Substitutions in a nanobody against an LprI-like protein

The target was the lysozyme inhibitor LprI-like N-terminal domain-containing protein from Paraburkholderia.

Target sequence: MLANCDANQMSLNFCAWRDRVVAEQKLQDVVEDKSAKFPSCKARLEKKIAGWKKRRDASCKKSAEVKYGGGSILPMEIAACQTAETDHMTKVVGSIRRCD

Starting nanobody, numbered sequentially along the chain: QVQLVESGGGLVQPGGSLRLSCAASGRDASILSSYAMAWFRQAPGQGLEAVATISADGSDTYYADSVKGRFTISRDNSKNTLYLQMNSLRAEDTAVYYCAAYDEDYLYDDYWGQGTLVTVSS

A model of the two together, with the target as the first chain:
Amino acid sequence: MLANCDANQMSLNFCAWRDRVVAEQKLQDVVEDKSAKFPSCKARLEKKIAGWKKRRDASCKKSAEVKYGGGSILPMEIAACQTAETDHMTKVVGSIRRCD
Amino acid sequence: QVQLVESGGGLVQPGGSLRLSCAASGRDASILSSYAMAWFRQAPGQGLEAVATISADGSDTYYADSVKGRFTISRDNSKNTLYLQMNSLRAEDTAVYYCAAYDEDYLYDDYWGQGTLVTVSS
Repeated sequence: MLANCDANQMSLNFCAWRDRVVAEQKLQDVVEDKSAKFPSCKARLEKKIAGWKKRRDASCKKSAEVKYGGGSILPMEIAACQTAETDHMTKVVGSIRRCD
Repeated sequence: QVQLVESGGGLVQPGGSLRLSCAASGRDASILSSYAMAWFRQAPGQGLEAVATISADGSDTYYADSVKGRFTISRDNSKNTLYLQMNSLRAEDTAVYYCAAYDEDYLYDDYWGQGTLVTVSS
């Protein structure tokens, strides 16, 4: 863990970016686990995640722009939104019991 | 387009040292001078861990507690290259090390290398 995530705006930005990267790795791990348990689902699940990721990114950018309007805080708020959406998708994928 | 390539991984004994490099290549590799850069690692069977990051101009650095005092991140923007000097290596430092670059202003616009393996073993 980094020693101080709130030392300045740059450390806040890095920690927000790091948290998104870690959340995305956790999602990828769950997707791989489901793909291993249900191999016929792999391609469809990967396409679903790819499409969802594009929608997550657009939605988080728009929501943060509406709420904050810009400036140095905006990238951190986009990353935080992406983290929350990614944690939610991890739970959704974890609950999948079949491909349909 | 920009591509990151790590090098310098290998087998080293506990207590030893190793220096990783991450070279940017491609038509516009020089744009990385405006990007912050970071090292991540992933040990077998574990999740991805942030190791260190350095600001675009090199003026600010941050380290994970597990490596602070042993590892030093640096960059040479004239060569579009990121470095990680690893000293006092321990078995728990064994991992694939990944180089990443991210835009401090737009945290979702990033580049990743393919990784280089570091094995610390007697």

Every structure and binding outcome described here was predicted by computation, not measured.

The first design changed nanobody Ser55 to Thr in CDR2 and Leu107 to Ile in CDR3. Ser55 had rested on target Met10, while Leu107 lay against target Asn13, Trp17, Pro75, Met76 and Ala79, with backbone hydrogen bonds to Trp17 and Arg20. The variant was predicted to bind worse than the starting nanobody and was dropped. Thr55 kept the methionine contact, but Ile107 only grazed target Lys61. Branching near the backbone may have suited this site poorly, although neither substitution was tested alone.

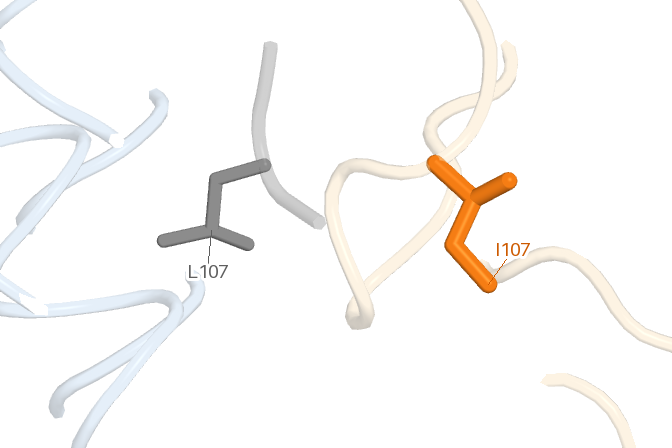
Leu107 to Ile, with the old binder overlaid on the new pose, the old side chain gray and the new one orange; target residues, blue in other close-ups, were too distant to draw. Each close-up shows one of several predicted models, with close polar atoms joined by dashes; the discussion ignores those that don't recur across predictions.

Asp105 to Trp replaced a CDR3 residue that only brushed target Pro75. Set against the best design so far, its predicted binding was about equal, and Asp105 stayed. Tryptophan brushed the same proline, apparently finding no surface to bury its ring against.

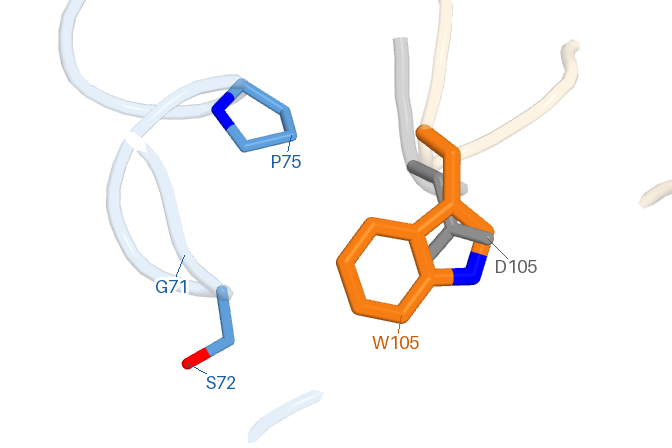
Asp105 to Trp, with target Gly71, Ser72 and Pro75.

Tyr106 to Ser altered the next CDR3 residue, also in slight contact with target Pro75. This sequence was predicted to bind more tightly and became the best design so far. Serine touched the proline just as lightly, and nanobody Leu107 lost its packing against target Ala79, so the contacts did not explain the gain.

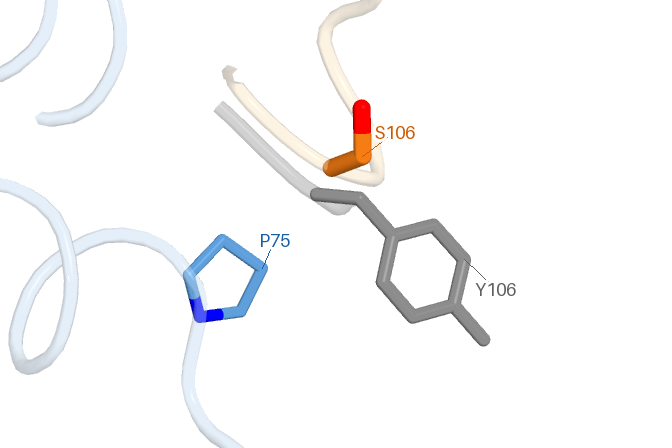
Tyr106 to Ser, with target Pro75.

Ala36 to Gly in CDR1 was paired with Tyr108 to Lys in CDR3. Ala36 had no persistent target contact, and Tyr108 was hydrogen-bonded to target Asp57. Relative to the best design so far, the computed result was better, and both substitutions were carried forward. Neither new residue touched the target steadily, while nanobody Tyr62 lost a hydrogen bond to target Asn8 and nanobody Leu107 left target Met76. These losses offered no reason for the improvement.

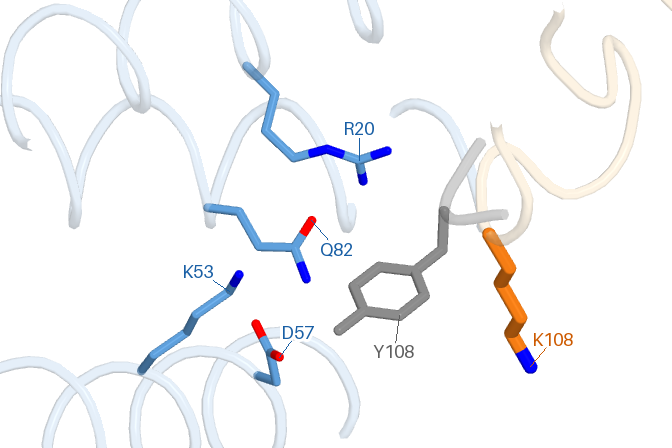
Tyr108 to Lys, with target Arg20, Lys53, Asp57 and Gln82.

Tyr102 to Met replaced a CDR3 ring that lay against target Phe14 and Trp17. The variant lost heavily on predicted affinity to the best design so far and was discarded. It could not be placed reliably on the target. A flexible chain was probably a poor substitute for a flat ring beside these aromatic residues.

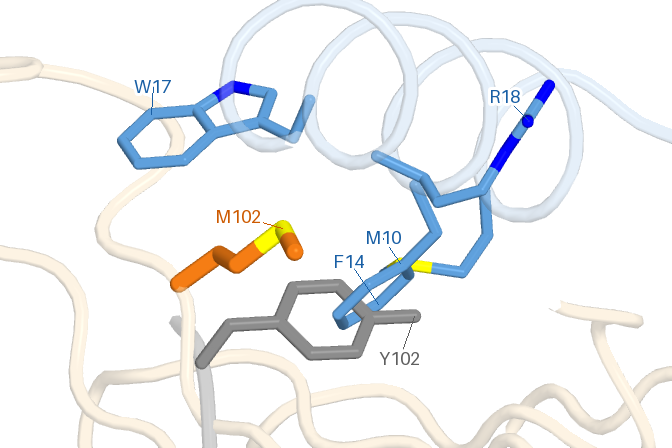
Tyr102 to Met, with target Met10, Phe14, Trp17 and Arg18.

Asp105 to Tyr returned to the CDR3 aspartate, which now skimmed target Asn13 and Pro75. The variant was predicted to bind about as well as the best design so far and was not adopted. Tyrosine made the same faint contacts, as would fit a peripheral position, and nanobody Tyr62 regained its hydrogen bond to target Asn8.

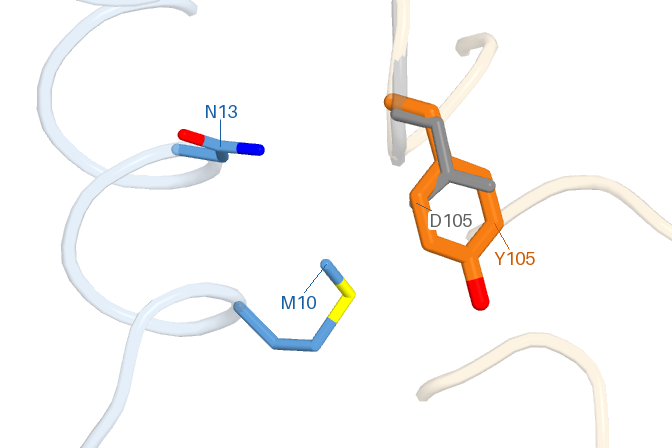
Asp105 to Tyr, with target Met10 and Asn13.

Thr53 to Trp and Asp60 to Asn were made together in CDR2, where Thr53 sat against target Phe14 and Asp60 just reached target Met10. Set against the best design so far, modelled binding was superior, and both were kept. Trp53 spread across target Met10, Ser11 and Phe14, and Asn60 hydrogen-bonded to target Asn8. Nanobody Tyr62 gave up target Leu2 for packing against Phe14 and a hydrogen bond to Arg18. Broader cover of a largely hydrophobic helical patch and the pairing of two amides may both have helped, but their shares could not be separated.

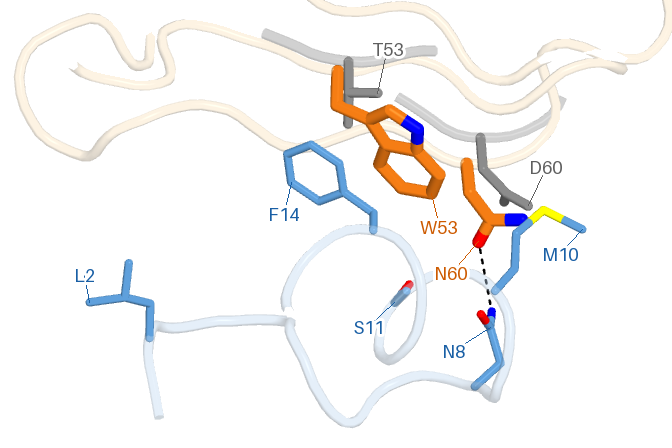
Thr53 to Trp and Asp60 to Asn, with target Leu2, Asn8, Met10, Ser11 and Phe14.

Glu104 to Ser was combined with Leu107 to Asp in CDR3. Glu104 had leaned on target Met10, with a backbone hydrogen bond to Asn13; Leu107 had covered target Asn13 and Pro75, with a backbone hydrogen bond to Arg20. This sequence was predicted to bind far more loosely and was dropped. The nanobody shifted, placing Ser104 on target Pro75 and Asp107 in a salt bridge with target Lys61. Nanobody Asp110 also paired with target Arg20, but nanobody Trp53 and Tyr102 lost target Ser11 and Phe14, respectively. The new charge pairs apparently could not repay the disturbed packing.

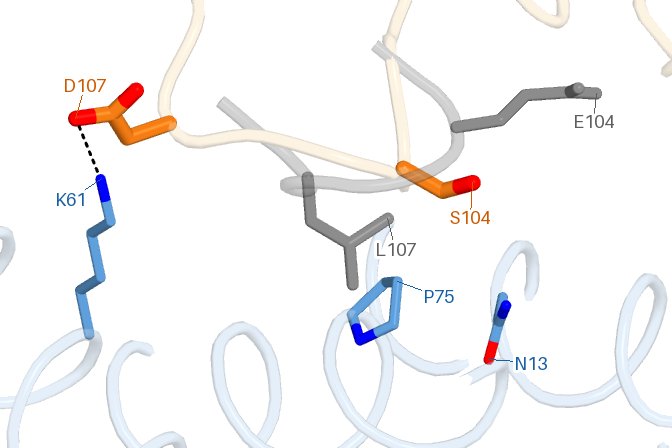
Leu107 to Asp and Glu104 to Ser, with the old binder overlaid on the new pose, beside target Asn13, Lys61 and Pro75.

Tyr62 to Ile in CDR2 accompanied Glu104 to Thr in CDR3. The tyrosine had engaged target Phe14 and Arg18, and the glutamate target Met10 and Asn13. The computed result was far worse than for the best design so far, which was retained. Ile62 met target Leu2, Ser11 and Phe14 but had no hydroxyl for Arg18, and Thr104 held target Asn13 but not Met10. Despite new backbone hydrogen bonds to the target's N-terminus, nanobody Trp53, Tyr102 and Leu107 each lost some packing, which may have mattered more.

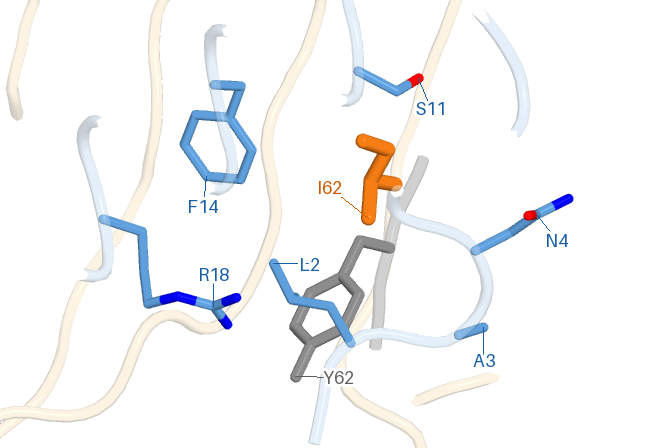
Tyr62 to Ile, with target residues including Leu2, Ser11, Phe14 and Arg18.

Tyr102 to Leu and Glu104 to Arg changed the CDR3 residues facing target Phe14 and Trp17, and Met10 and Asn13, respectively. Against the best design so far, the variant lost by a wide margin on predicted affinity and was set aside. No dependable binding arrangement emerged. Removal of the aromatic ring was again a plausible cause, though the charge reversal could have contributed.

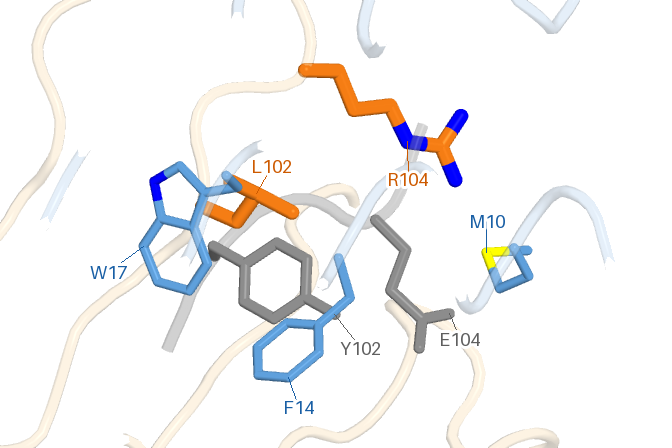
Tyr102 to Leu and Glu104 to Arg, with target Met10, Phe14 and Trp17.

Asp110 to Phe replaced a CDR3 residue that both lay against target Trp17 and hydrogen-bonded to it. The variant was predicted to bind worse, so Asp110 remained. Phe110 made no such bond and scarcely reached the tryptophan, suggesting that a bulky hydrophobic ring was poorly accommodated here.

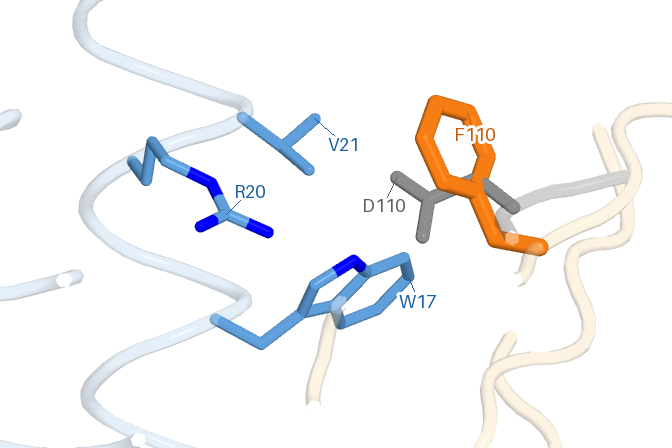
Asp110 to Phe, with target Trp17, Arg20 and Val21.

Tyr62 to Trp and Glu104 to Tyr revisited the CDR2 contact with target Phe14 and Arg18 and the CDR3 contact with target Met10 and Asn13. Beside the best design so far, modelled binding was inferior, and neither was kept. Trp62 packed against both former partners without the hydrogen bond. Tyr104 settled on target Asn13 and Pro75, while nanobody Leu107 traded target Asn13 and Arg20 for Ile78. Lost hydrogen bonds or competition for space within CDR3 could have been responsible.

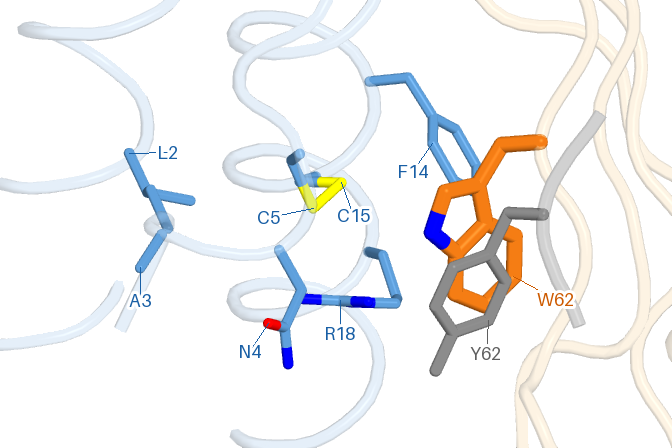
Tyr62 to Trp, with target residues including Leu2, Phe14, Cys15 and Arg18.

Tyr102 to Val put a short branched side chain where the CDR3 ring had met target Phe14 and Trp17. This sequence was expected to bind more loosely and was not carried forward. Val102 retained only target Trp17, presumably being too short to span both rings. Added packing of nanobody Asn60 on target Met10 and nanobody Leu107 on target Trp17 did not make up the difference.

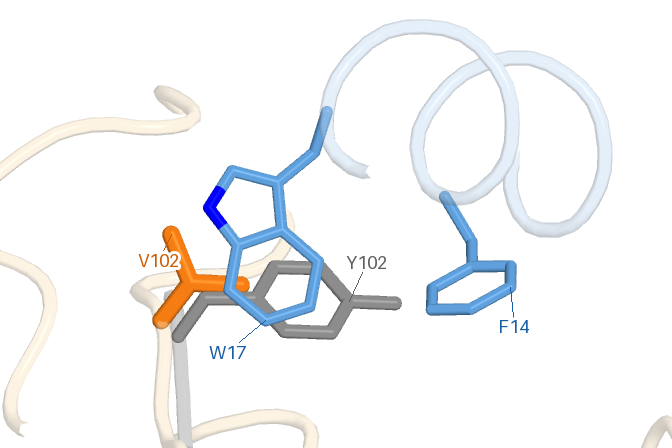
Tyr102 to Val, with target Phe14 and Trp17.

Ser55 to Ala in CDR2 was joined by Asp105 to Met in CDR3. The serine had by now only a glancing contact with target Met10, as had the aspartate with target Asn13 and Pro75. The computed result was roughly equivalent to the best design so far, which stood. Ala55 had no lasting contact and Met105 skimmed the same residues as before, suggesting that neither position contributed much.

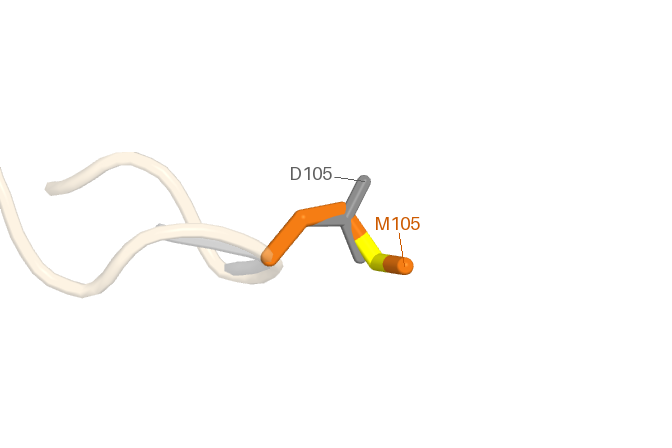
Asp105 to Met, with no target residue near enough to draw.

Ala38 to Val in CDR1 came with Leu107 to Asn in CDR3. Ala38 had abutted target Trp17, and Leu107 had engaged target Asn13, Arg20 and Pro75. The variant lost badly on predicted affinity to the best design so far and was discarded. Its placement on the target was uncertain. Crowding of the tryptophan by valine and loss of leucine's nonpolar surface were both possible causes.

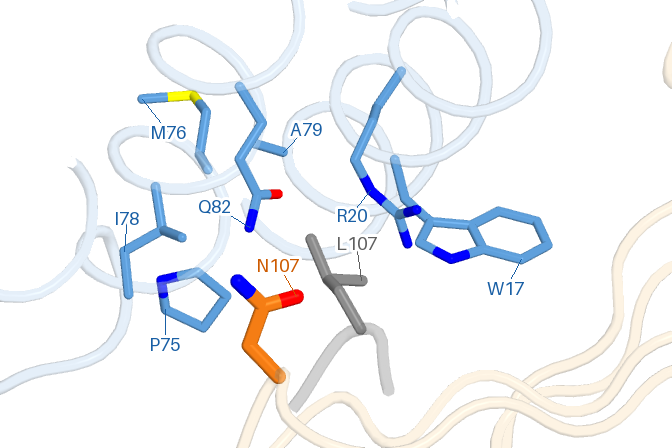
Leu107 to Asn, with target residues including Trp17, Arg20, Pro75 and Ile78.

Ser106 to Thr and Asp110 to Ser changed two CDR3 residues, the first grazing target Pro75 and the second packed and hydrogen-bonded against target Trp17. The variant was predicted to bind about the same and was not adopted. Thr106 still grazed the proline, and Ser110 hardly touched the tryptophan. The aspartate's hydrogen bond thus seemed dispensable, pointing to bulk or hydrophobicity as the earlier difficulty with phenylalanine.

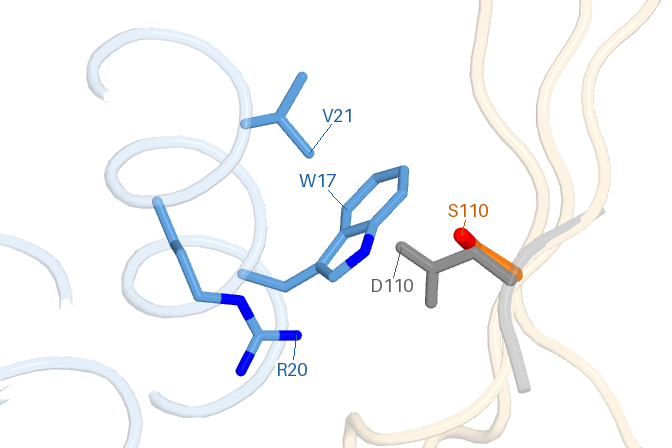
Asp110 to Ser, with target Trp17, Arg20 and Val21.

Ser106 to Asn and Leu107 to Asp altered the CDR3 pair beside target Pro75, where the leucine also engaged target Asn13 and Arg20. Set against the best design so far, modelled binding was far inferior, and both were dropped. Asn106 hydrogen-bonded to the backbone of target Pro75 and packed against it and Ile78. Nanobody Asp107 and Asp110 formed salt bridges with target Lys61 and Arg20, respectively, but the leucine's contacts vanished, as did the backbone hydrogen bond between nanobody Glu104 and target Asn13. Polar additions again seemed unable to replace the leucine's fit.

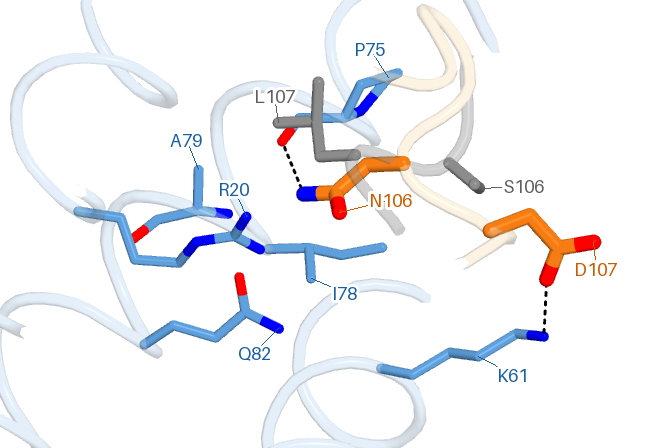
Leu107 to Asp and Ser106 to Asn, with the old binder overlaid on the new pose, beside target residues including Arg20, Lys61, Pro75 and Ile78.

The best design overall carried Ala36 to Gly, Thr53 to Trp, Asp60 to Asn, Tyr106 to Ser and Tyr108 to Lys. It was predicted to bind far better than the starting nanobody, with a confidently modelled interface.

Final sequence: QVQLVESGGGLVQPGGSLRLSCAASGRDASILSSYGMAWFRQAPGQGLEAVAWISADGSNTYYADSVKGRFTISRDNSKNTLYLQMNSLRAEDTAVYYCAAYDEDSLKDDYWGQGTLVTVSS

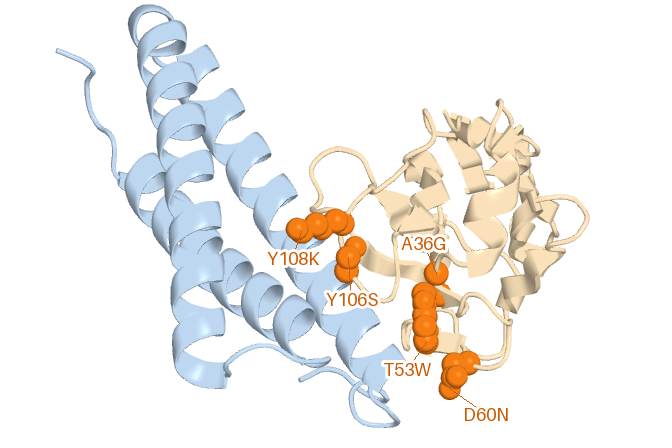
The final complex, with the target pale blue, the nanobody pale orange and the side chains that differ from the start as orange spheres.

The predictions favored a binder that covered the target's helical face from Met10 to Gln25, especially Phe14 and Trp17, with aromatic side chains. Nanobody Tyr102 spanned both rings, and every design replacing it fared worse. Trp53 and Asn60 were favored as a pair, reaching target Asn8, Met10, Ser11 and Phe14, while nanobody Tyr62 offered a ring to target Phe14 and a hydrogen bond to Arg18. Nanobody Ala38 and Ala100 lay against target Trp17, and framework Phe40, Leu48, Ala50 and Trp112, which were never varied, completed the surface.

The predictions also favored keeping nanobody Tyr62, Glu104 and the nonpolar Leu107, although each was only changed alongside another residue. Small polar side chains suited position 106, aspartate or serine served at 110, and position 105 tolerated varied chemistry. Gly36 and Lys108 helped together for no evident reason. The changes to avoid, on these predictions, were removing the ring at 102, putting a bulky hydrophobic ring at 110, and exchanging the leucine's packing at 107 for a salt bridge.